Biochemist: Which surface does this 66-residue minibinder cover on its target, a thioesterase superfamily protein from Actinomycetes?

Target: MDAYGHVNNAVFVRYLEEARIDFLFRPDKDFKQGSVVTRHEIDYKRQLVHRHAPVDIELWVEEIRAASFKVAYEVKDPGQVYVRATTVIVPFDFQAQRPRRLTAEEREFLEEYRDTEDGPDDKKRRIGDEAVAA

Starting binder: SRKFILRIYFKEMPSGRLNAYLARFLPNGTIGAITVFAEQKDGSFERIRSIRVDNMTEAELIRFMQ

Predicted structure:
């Protein structure tokens, strides 16, 4: 807790880490083969006051590649967002000490949580096909 | 798309430090797991307990935090 009675910003990094661990290493062992974080970006939108009411962590998968994926987070309550963040994760073989590819099971799991809006390349959102009734 | 959702509940301990209770929600809207973190004096968090629960309600969690 900082000198002003606010939750220290560094604590959010810990909350997000624990949420990510809970997501990836659940008792059903979806990702027990291991992974490493290569990049973490965090944006502190608003301060969380000590003894604040509960807050939600929402986590989803923003991007999936053959040998990496990106998770996104929001820490929020109904009225506001306190934190937005992303984490880039590389599947990693700790026995062999090298990166590995996602397994089919891992990819299927991540796809369940994938945001379907990938950016400007979403062809389902183009409107030119039936362009004009008027 | 589906989102993985957790809720963090805070309890201020007599020491002035926080315990944080990270609750994982099941698809049916009840709690299926709780992880408890204790704030250390250096501001770090130590996981002190992790339990699976059988469809716990929020009211039951509040009682558990007592």
């Amino acid at each position: 807790m900082d000198a002003y009675g606010h939750v220290n910003n560094a604590v959010f990094v810990r909350y997000l880490e624990e949420a990510r661990i809970d997501f990836l290493f659940r008792p059903d062992k979806d990702f027990k083969q291991g992974s490493v974080v290569t990049r973490h970006e965090i944006d502190y939108k608003r301060q969380l006051v000590h003894r604040h009411a509960p807050v939600d962590i929402e986590l989803w998968v923003e991007e999936i590649r053959a040998a990496s994926f990106k998770v996104a987070y929001e820490v929020k309550d109904p009225g506001q967002v306190y934190v937005r963040a992303t984490t880039v994760i590389v599947p990693f073989d700790f026995q062999a000490q090298r990166p590995r590819r996602l397994t089919a099971e891992e990819r299927e799991f991540l796809e369940e949580y994938r945001d379907t809006e990938d950016g400007p390349d979403d062809k389902k959102r183009r409107i030119g096909d039936e362009a004009v009734a008027a | 798309s589906r989102k993985f959702i957790l809720r963090i509940y805070f309890k201020e301990m007599p020491s002035g430090r926080l315990n944080a209770y990270l609750a994982r929600f099941l698809p049916n809207g009840t709690i299926g797991a709780i992880t408890v973190f204790a704030e250390q004096k250096d501001g770090s968090f130590e996981r002190i307990r992790s339990i699976r629960v059988d469809n716990m309600t929020e009211a039951e969690l509040i009682r558990f935090m007592q």

Structural biologist: The binder's first strand pairs with the target strand spanning V55 to L59, while its other strands cover the target helix bearing Y15, E18 and D22. All structures and effects on binding here come from computation rather than measurement.

Biochemist: What does the binder mutation F10W do in round one?

Structural biologist: It is predicted to improve binding. On strand 1, phenylalanine rests against target Y15 and L48. Tryptophan keeps L48, reaches H50 and V55, and hydrogen-bonds to Y15, so it may fit this patch better. This variant becomes the incumbent, the best design so far, on which subsequent mutations are made and judged.

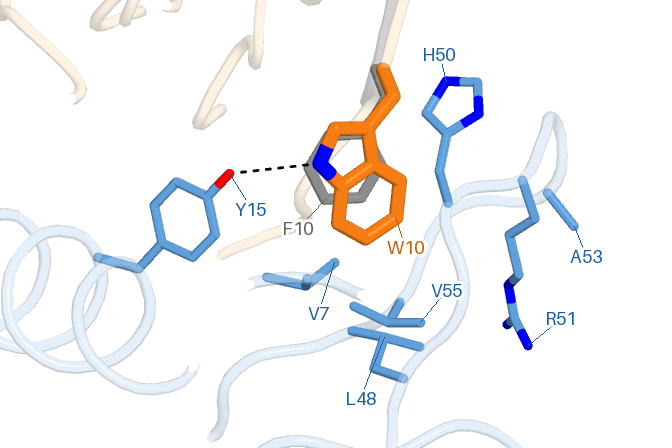
F10W near target Y15, L48, H50 and V55, with the old side chain gray, the new one orange and target residues blue. Dashes in these pictures mark polar contacts in a single prediction; some don't hold up in repeat predictions, and the text doesn't count them.

Biochemist: And F4H, on the same strand?

Structural biologist: That is predicted to be neutral. Histidine keeps phenylalanine's contacts with target D22, F23, L59 and Y113, and adds a hydrogen bond to D22 without evident benefit. Either ring seems to fit, and F4 stays.

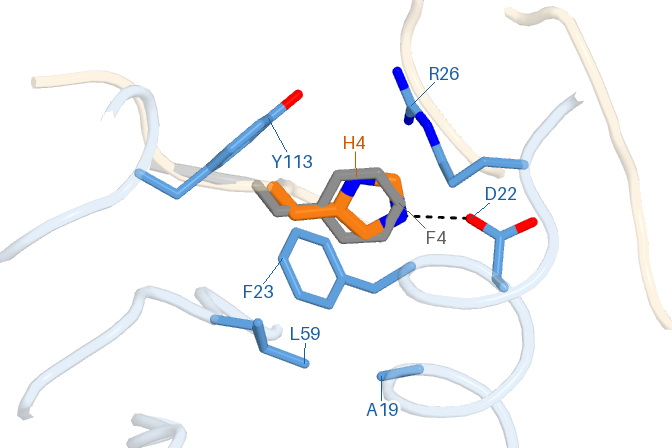
F4H beside target D22, F23, L59 and Y113.

Biochemist: What about R7H, further along?

Structural biologist: It is expected neither to help nor to hurt. Histidine hydrogen-bonds to target D56, perhaps compensating for the loss of arginine's salt bridge there. The incumbent keeps R7.

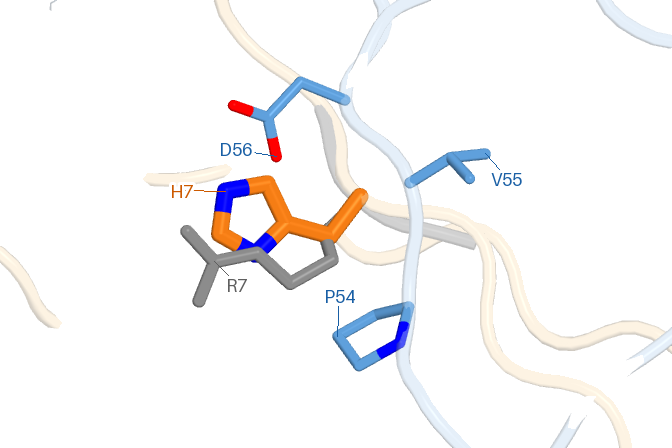
R7H with target P54, V55 and D56.

Biochemist: How does R2F/Y9F/R47N fare in round four?

Structural biologist: The combination is predicted to impair binding and is dropped. Binder loop residue 2 loses its salt bridge to target E112 and its hydrogen bond to Y113, while residue 47 on strand 4 loses its salt bridge to target E18. Either ring at position 9 meets target P54. The lost charge pairs are plausible causes, but no mutation is isolated.

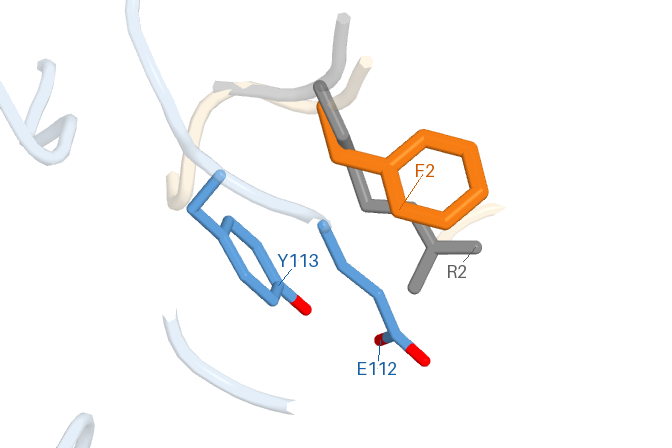
R2F beside target E112 and Y113.

Biochemist: What happens with W10I?

Structural biologist: It is predicted to be harmless, though W10 stays. Isoleucine gives up target Y15, L48 and V55, keeps H50 and picks up A53. Tryptophan's hydrogen bond therefore looks dispensable. Reaching H50, which the original phenylalanine does not, may matter more.

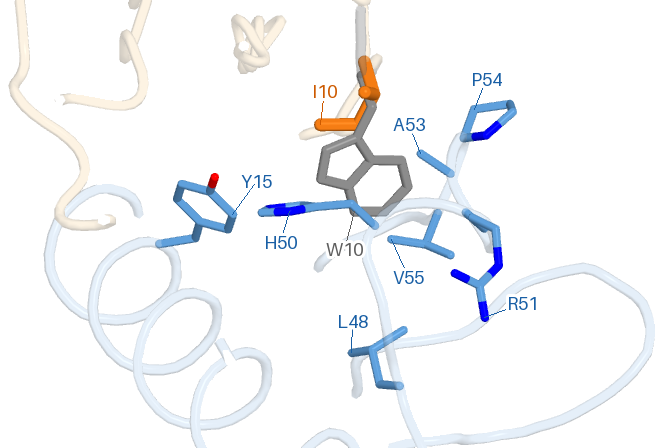
W10I among target Y15, L48, H50 and A53.

Biochemist: Round six is F37L, on strand 3. What is the prediction?

Structural biologist: It is expected to help. Phenylalanine lies against target R14, Y15 and E18. Leucine retains the latter two, and binder W10 gains packing against Y15. A smaller hydrophobic side chain may sit more comfortably on this helix. L37 joins W10 in the incumbent.

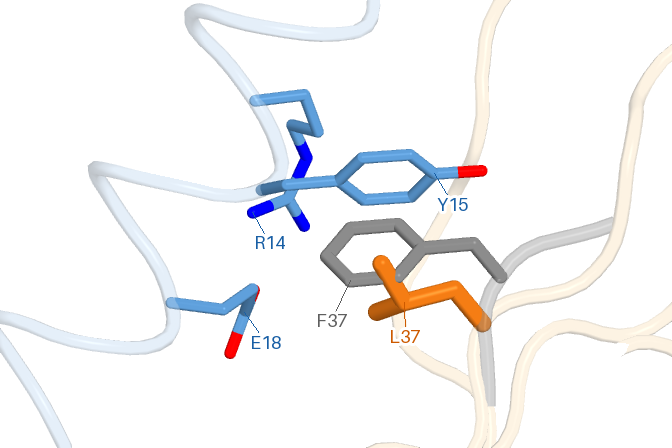
F37L against target R14, Y15 and E18.

Biochemist: And A33L, also on strand 3?

Structural biologist: The predicted effect is neutral. Leucine reaches target D22, whereas alanine has no lasting contact, but a hydrocarbon probably gains little beside a carboxylate. A33 remains.

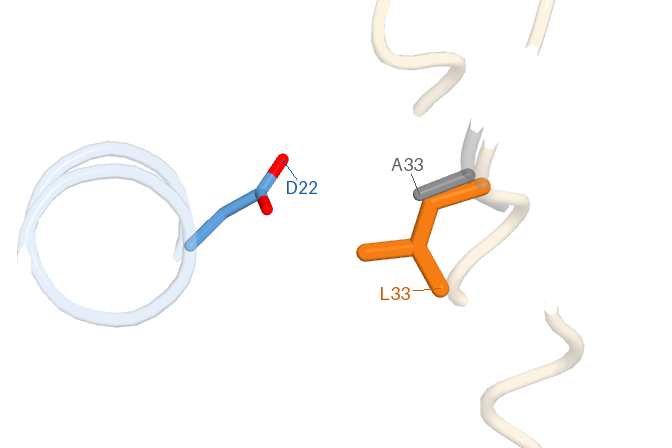
A33L near target D22.

Biochemist: What comes of L6Q/L22I/A33R?

Structural biologist: Binding is predicted to stay about the same, so none is kept. On strand 1, glutamine preserves leucine's contact with target A19 and adds a hydrogen bond to D22, which also forms a salt bridge with binder R33. On strand 2, isoleucine meets target E18 as leucine does. The new polar bonds may only repay the cost of shedding water.

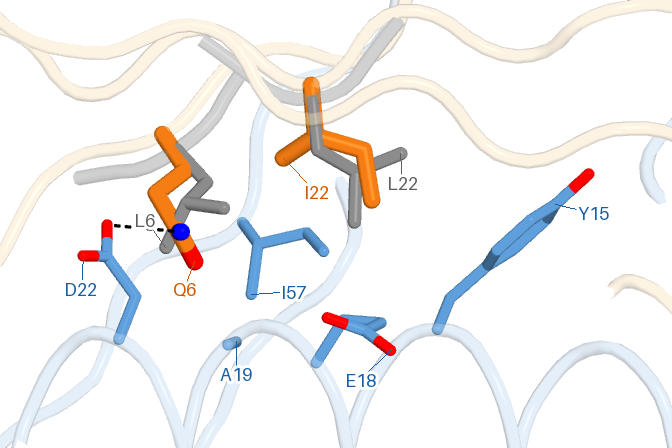
L6Q/L22I with target E18, A19, D22 and I57.

Biochemist: What does L37Y do in round nine?

Structural biologist: It is predicted to be strongly deleterious. Tyrosine touches target R14 and hydrogen-bonds to E18, but loses leucine's packing against Y15. Binder W10 also stops packing against target Y15 and R51. Since phenylalanine trails leucine too, an aromatic ring may be too bulky here, with the hydroxyl making matters worse. L37 stays.

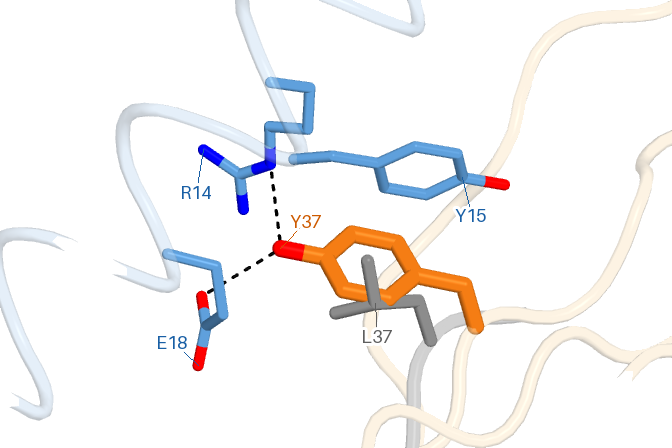
L37Y against target R14, Y15 and E18.

Biochemist: How about K3R, in the binder's opening loop?

Structural biologist: No real change is expected. Lysine only grazes the target in this incumbent, while arginine lies against W60 and forms salt bridges with E58 and D115. The added contacts do not explain the flat result, and K3 is retained.

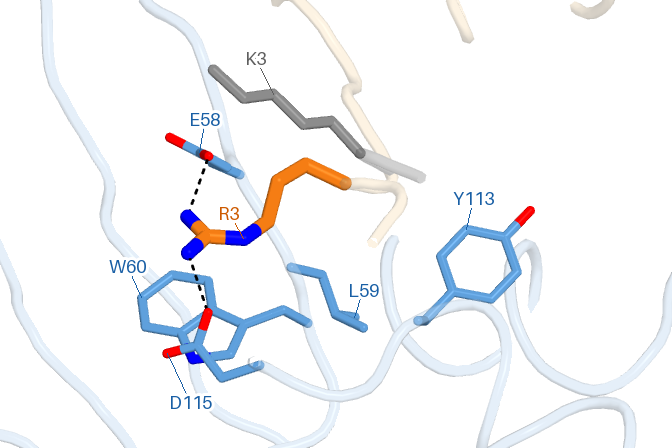
K3R near target E58, W60 and D115.

Biochemist: And R7M?

Structural biologist: It is predicted to be harmless, but is not adopted. Methionine keeps arginine's packing against target P54 and D56 without the salt bridge. As with histidine, this suggests the charge is optional.

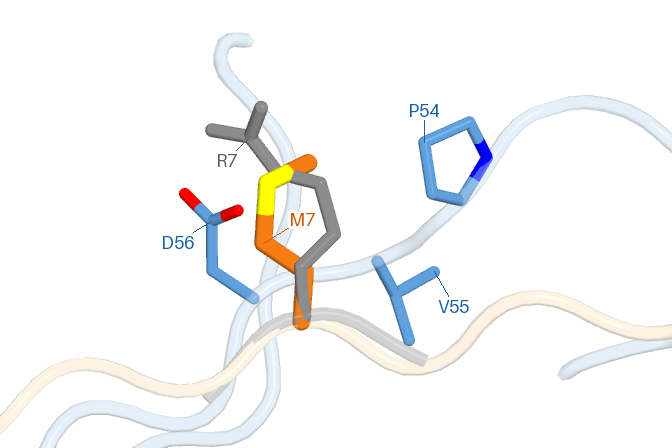
R7M alongside target P54, V55 and D56.

Biochemist: Round twelve combines R7V/W10N/T35Y. What follows?

Structural biologist: Together they are expected to hurt, so the incumbent stands. Valine loses target D56. Asparagine trades tryptophan's broad packing for a hydrogen bond to the backbone of target H50. On strand 3, tyrosine hydrogen-bonds to target D22, where threonine merely brushes E18. The binder also shifts on the target. Lost hydrophobic contact at position 10 could contribute, but the effects cannot be separated.

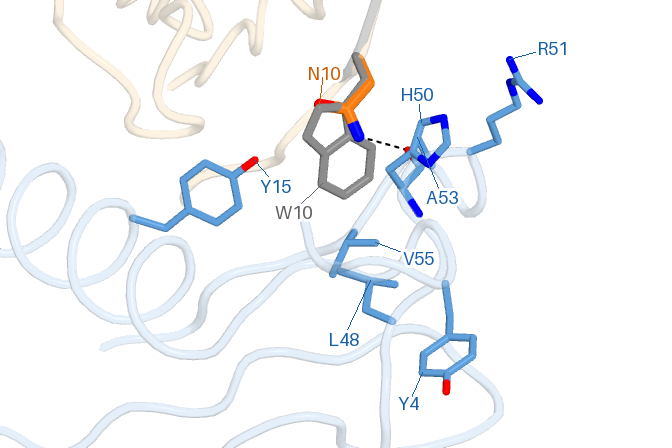
W10N among target Y15, L48, H50, R51 and V55.

Biochemist: What about L6V/F25I/R52E?

Structural biologist: This set is predicted to be beneficial, and all three enter the incumbent. Valine keeps leucine's contact with target A19 and its backbone hydrogen bond to I57. Position 25, on strand 2, has no persistent target contact either way. On strand 4, glutamate touches target P27 as arginine does, but brings a like charge near D22. These contacts do not explain the gain. Valine and isoleucine generally suit strands, although no single mutation can take the credit.

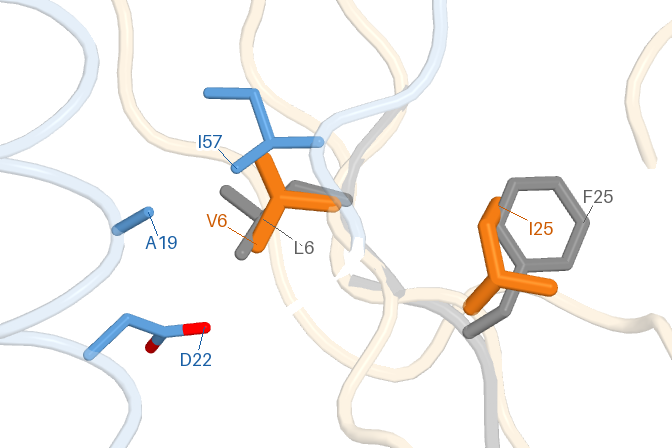
L6V/F25I, with target A19, D22 and I57.

Biochemist: How does K3R/I8M/R24Y compare?

Structural biologist: It is predicted to be neutral and is set aside. Arginine adds a salt bridge to target D115, and methionine on strand 1 preserves isoleucine's contacts with target Y15, V55 and I57. On strand 2, tyrosine loses the salt bridge to target D22 but removes a like charge near R26, changes that may offset each other.

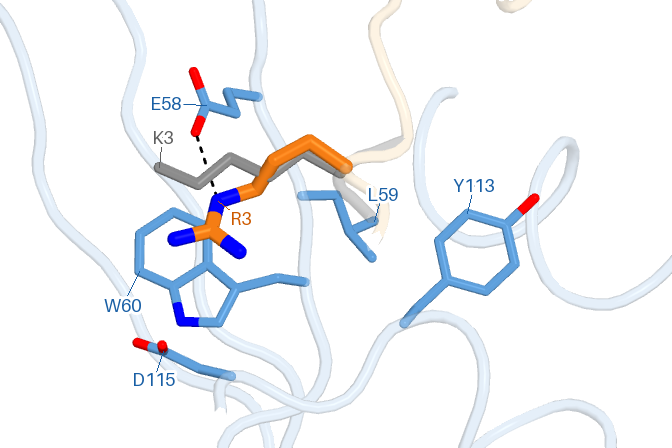
K3R beside target E58, W60 and D115.

Biochemist: And E52Q in round fifteen?

Structural biologist: Predicted binding hardly moves. Glutamine still touches target P27 and removes the negative charge near D22, suggesting that this repulsion costs little. E52 stays.

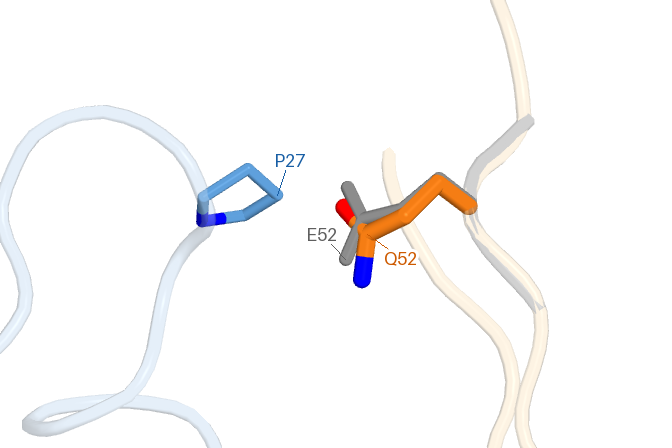
E52Q next to target P27.

Biochemist: What is the effect of I8L/L18M/L37P?

Structural biologist: It is predicted to be harmful and is not carried forward. Binder residue 8 loses target I57, while residue 18 on strand 2 keeps target M1 and H50. Proline gives up leucine's contacts with target Y15 and E18 and, lacking a backbone NH, may disturb strand 3. It is a reasonable suspect, but is not tried alone.

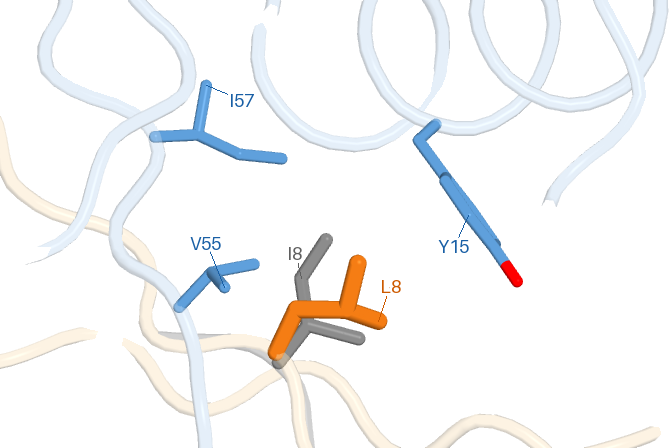
I8L with target Y15, V55 and I57.

Biochemist: And K3R by itself on this incumbent?

Structural biologist: Again it is predicted to be neutral. Arginine keeps lysine's contacts with target E58 and W60, and its extra salt bridge to D115 brings no apparent advantage. K3 remains.

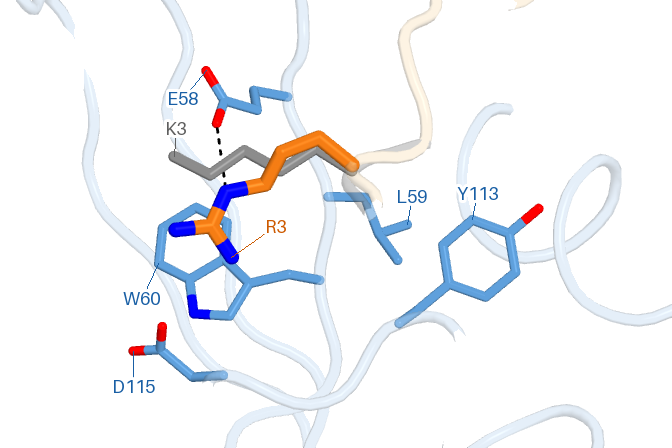
K3R with target E58, W60 and D115.

Biochemist: Which variant ranks highest overall?

Structural biologist: The one carrying L6V/W10 in place of the starting L6 and F10, together with F25I/F37L/R52E. It is predicted to bind far better than the start, with a confidently modelled interface.

Its sequence: SRKFIVRIYWKEMPSGRLNAYLARILPNGTIGAITVLAEQKDGSFERIRSIEVDNMTEAELIRFMQ

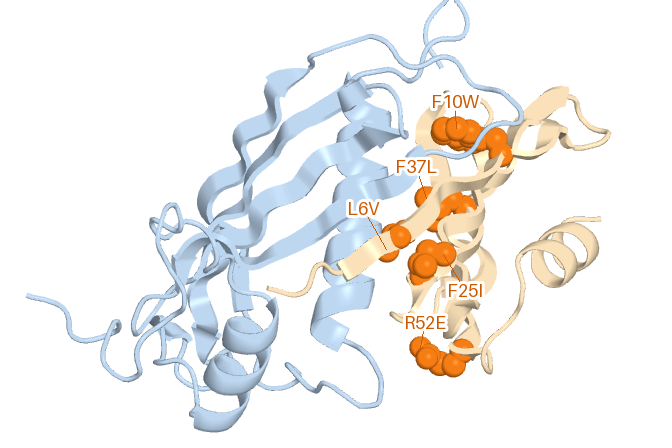
The whole complex, with the target pale blue, the binder pale orange and side chains that differ from the start as orange spheres.

Biochemist: So what does this target want from a binder?

Structural biologist: The predictions favor a strand whose positions 4, 6 and 8 form backbone hydrogen bonds with target L59, I57 and V55. A ring fits binder position 4, valine fits 6, and isoleucine or methionine fits 8. The clearest preferences are for tryptophan or isoleucine at binder position 10, reaching target H50, and for leucine at 37, against target Y15 and E18.

They argue against aromatic residues at binder position 37, especially tyrosine. More tentatively, since the evidence comes from combined mutations, they favor keeping binder R2 and R47 opposite target E112 and E18, and avoiding asparagine at 10 and proline at 37. Binder position 7 is tolerant, and extra polar bonds to target D22 or D115 bring no predicted gain in these variants.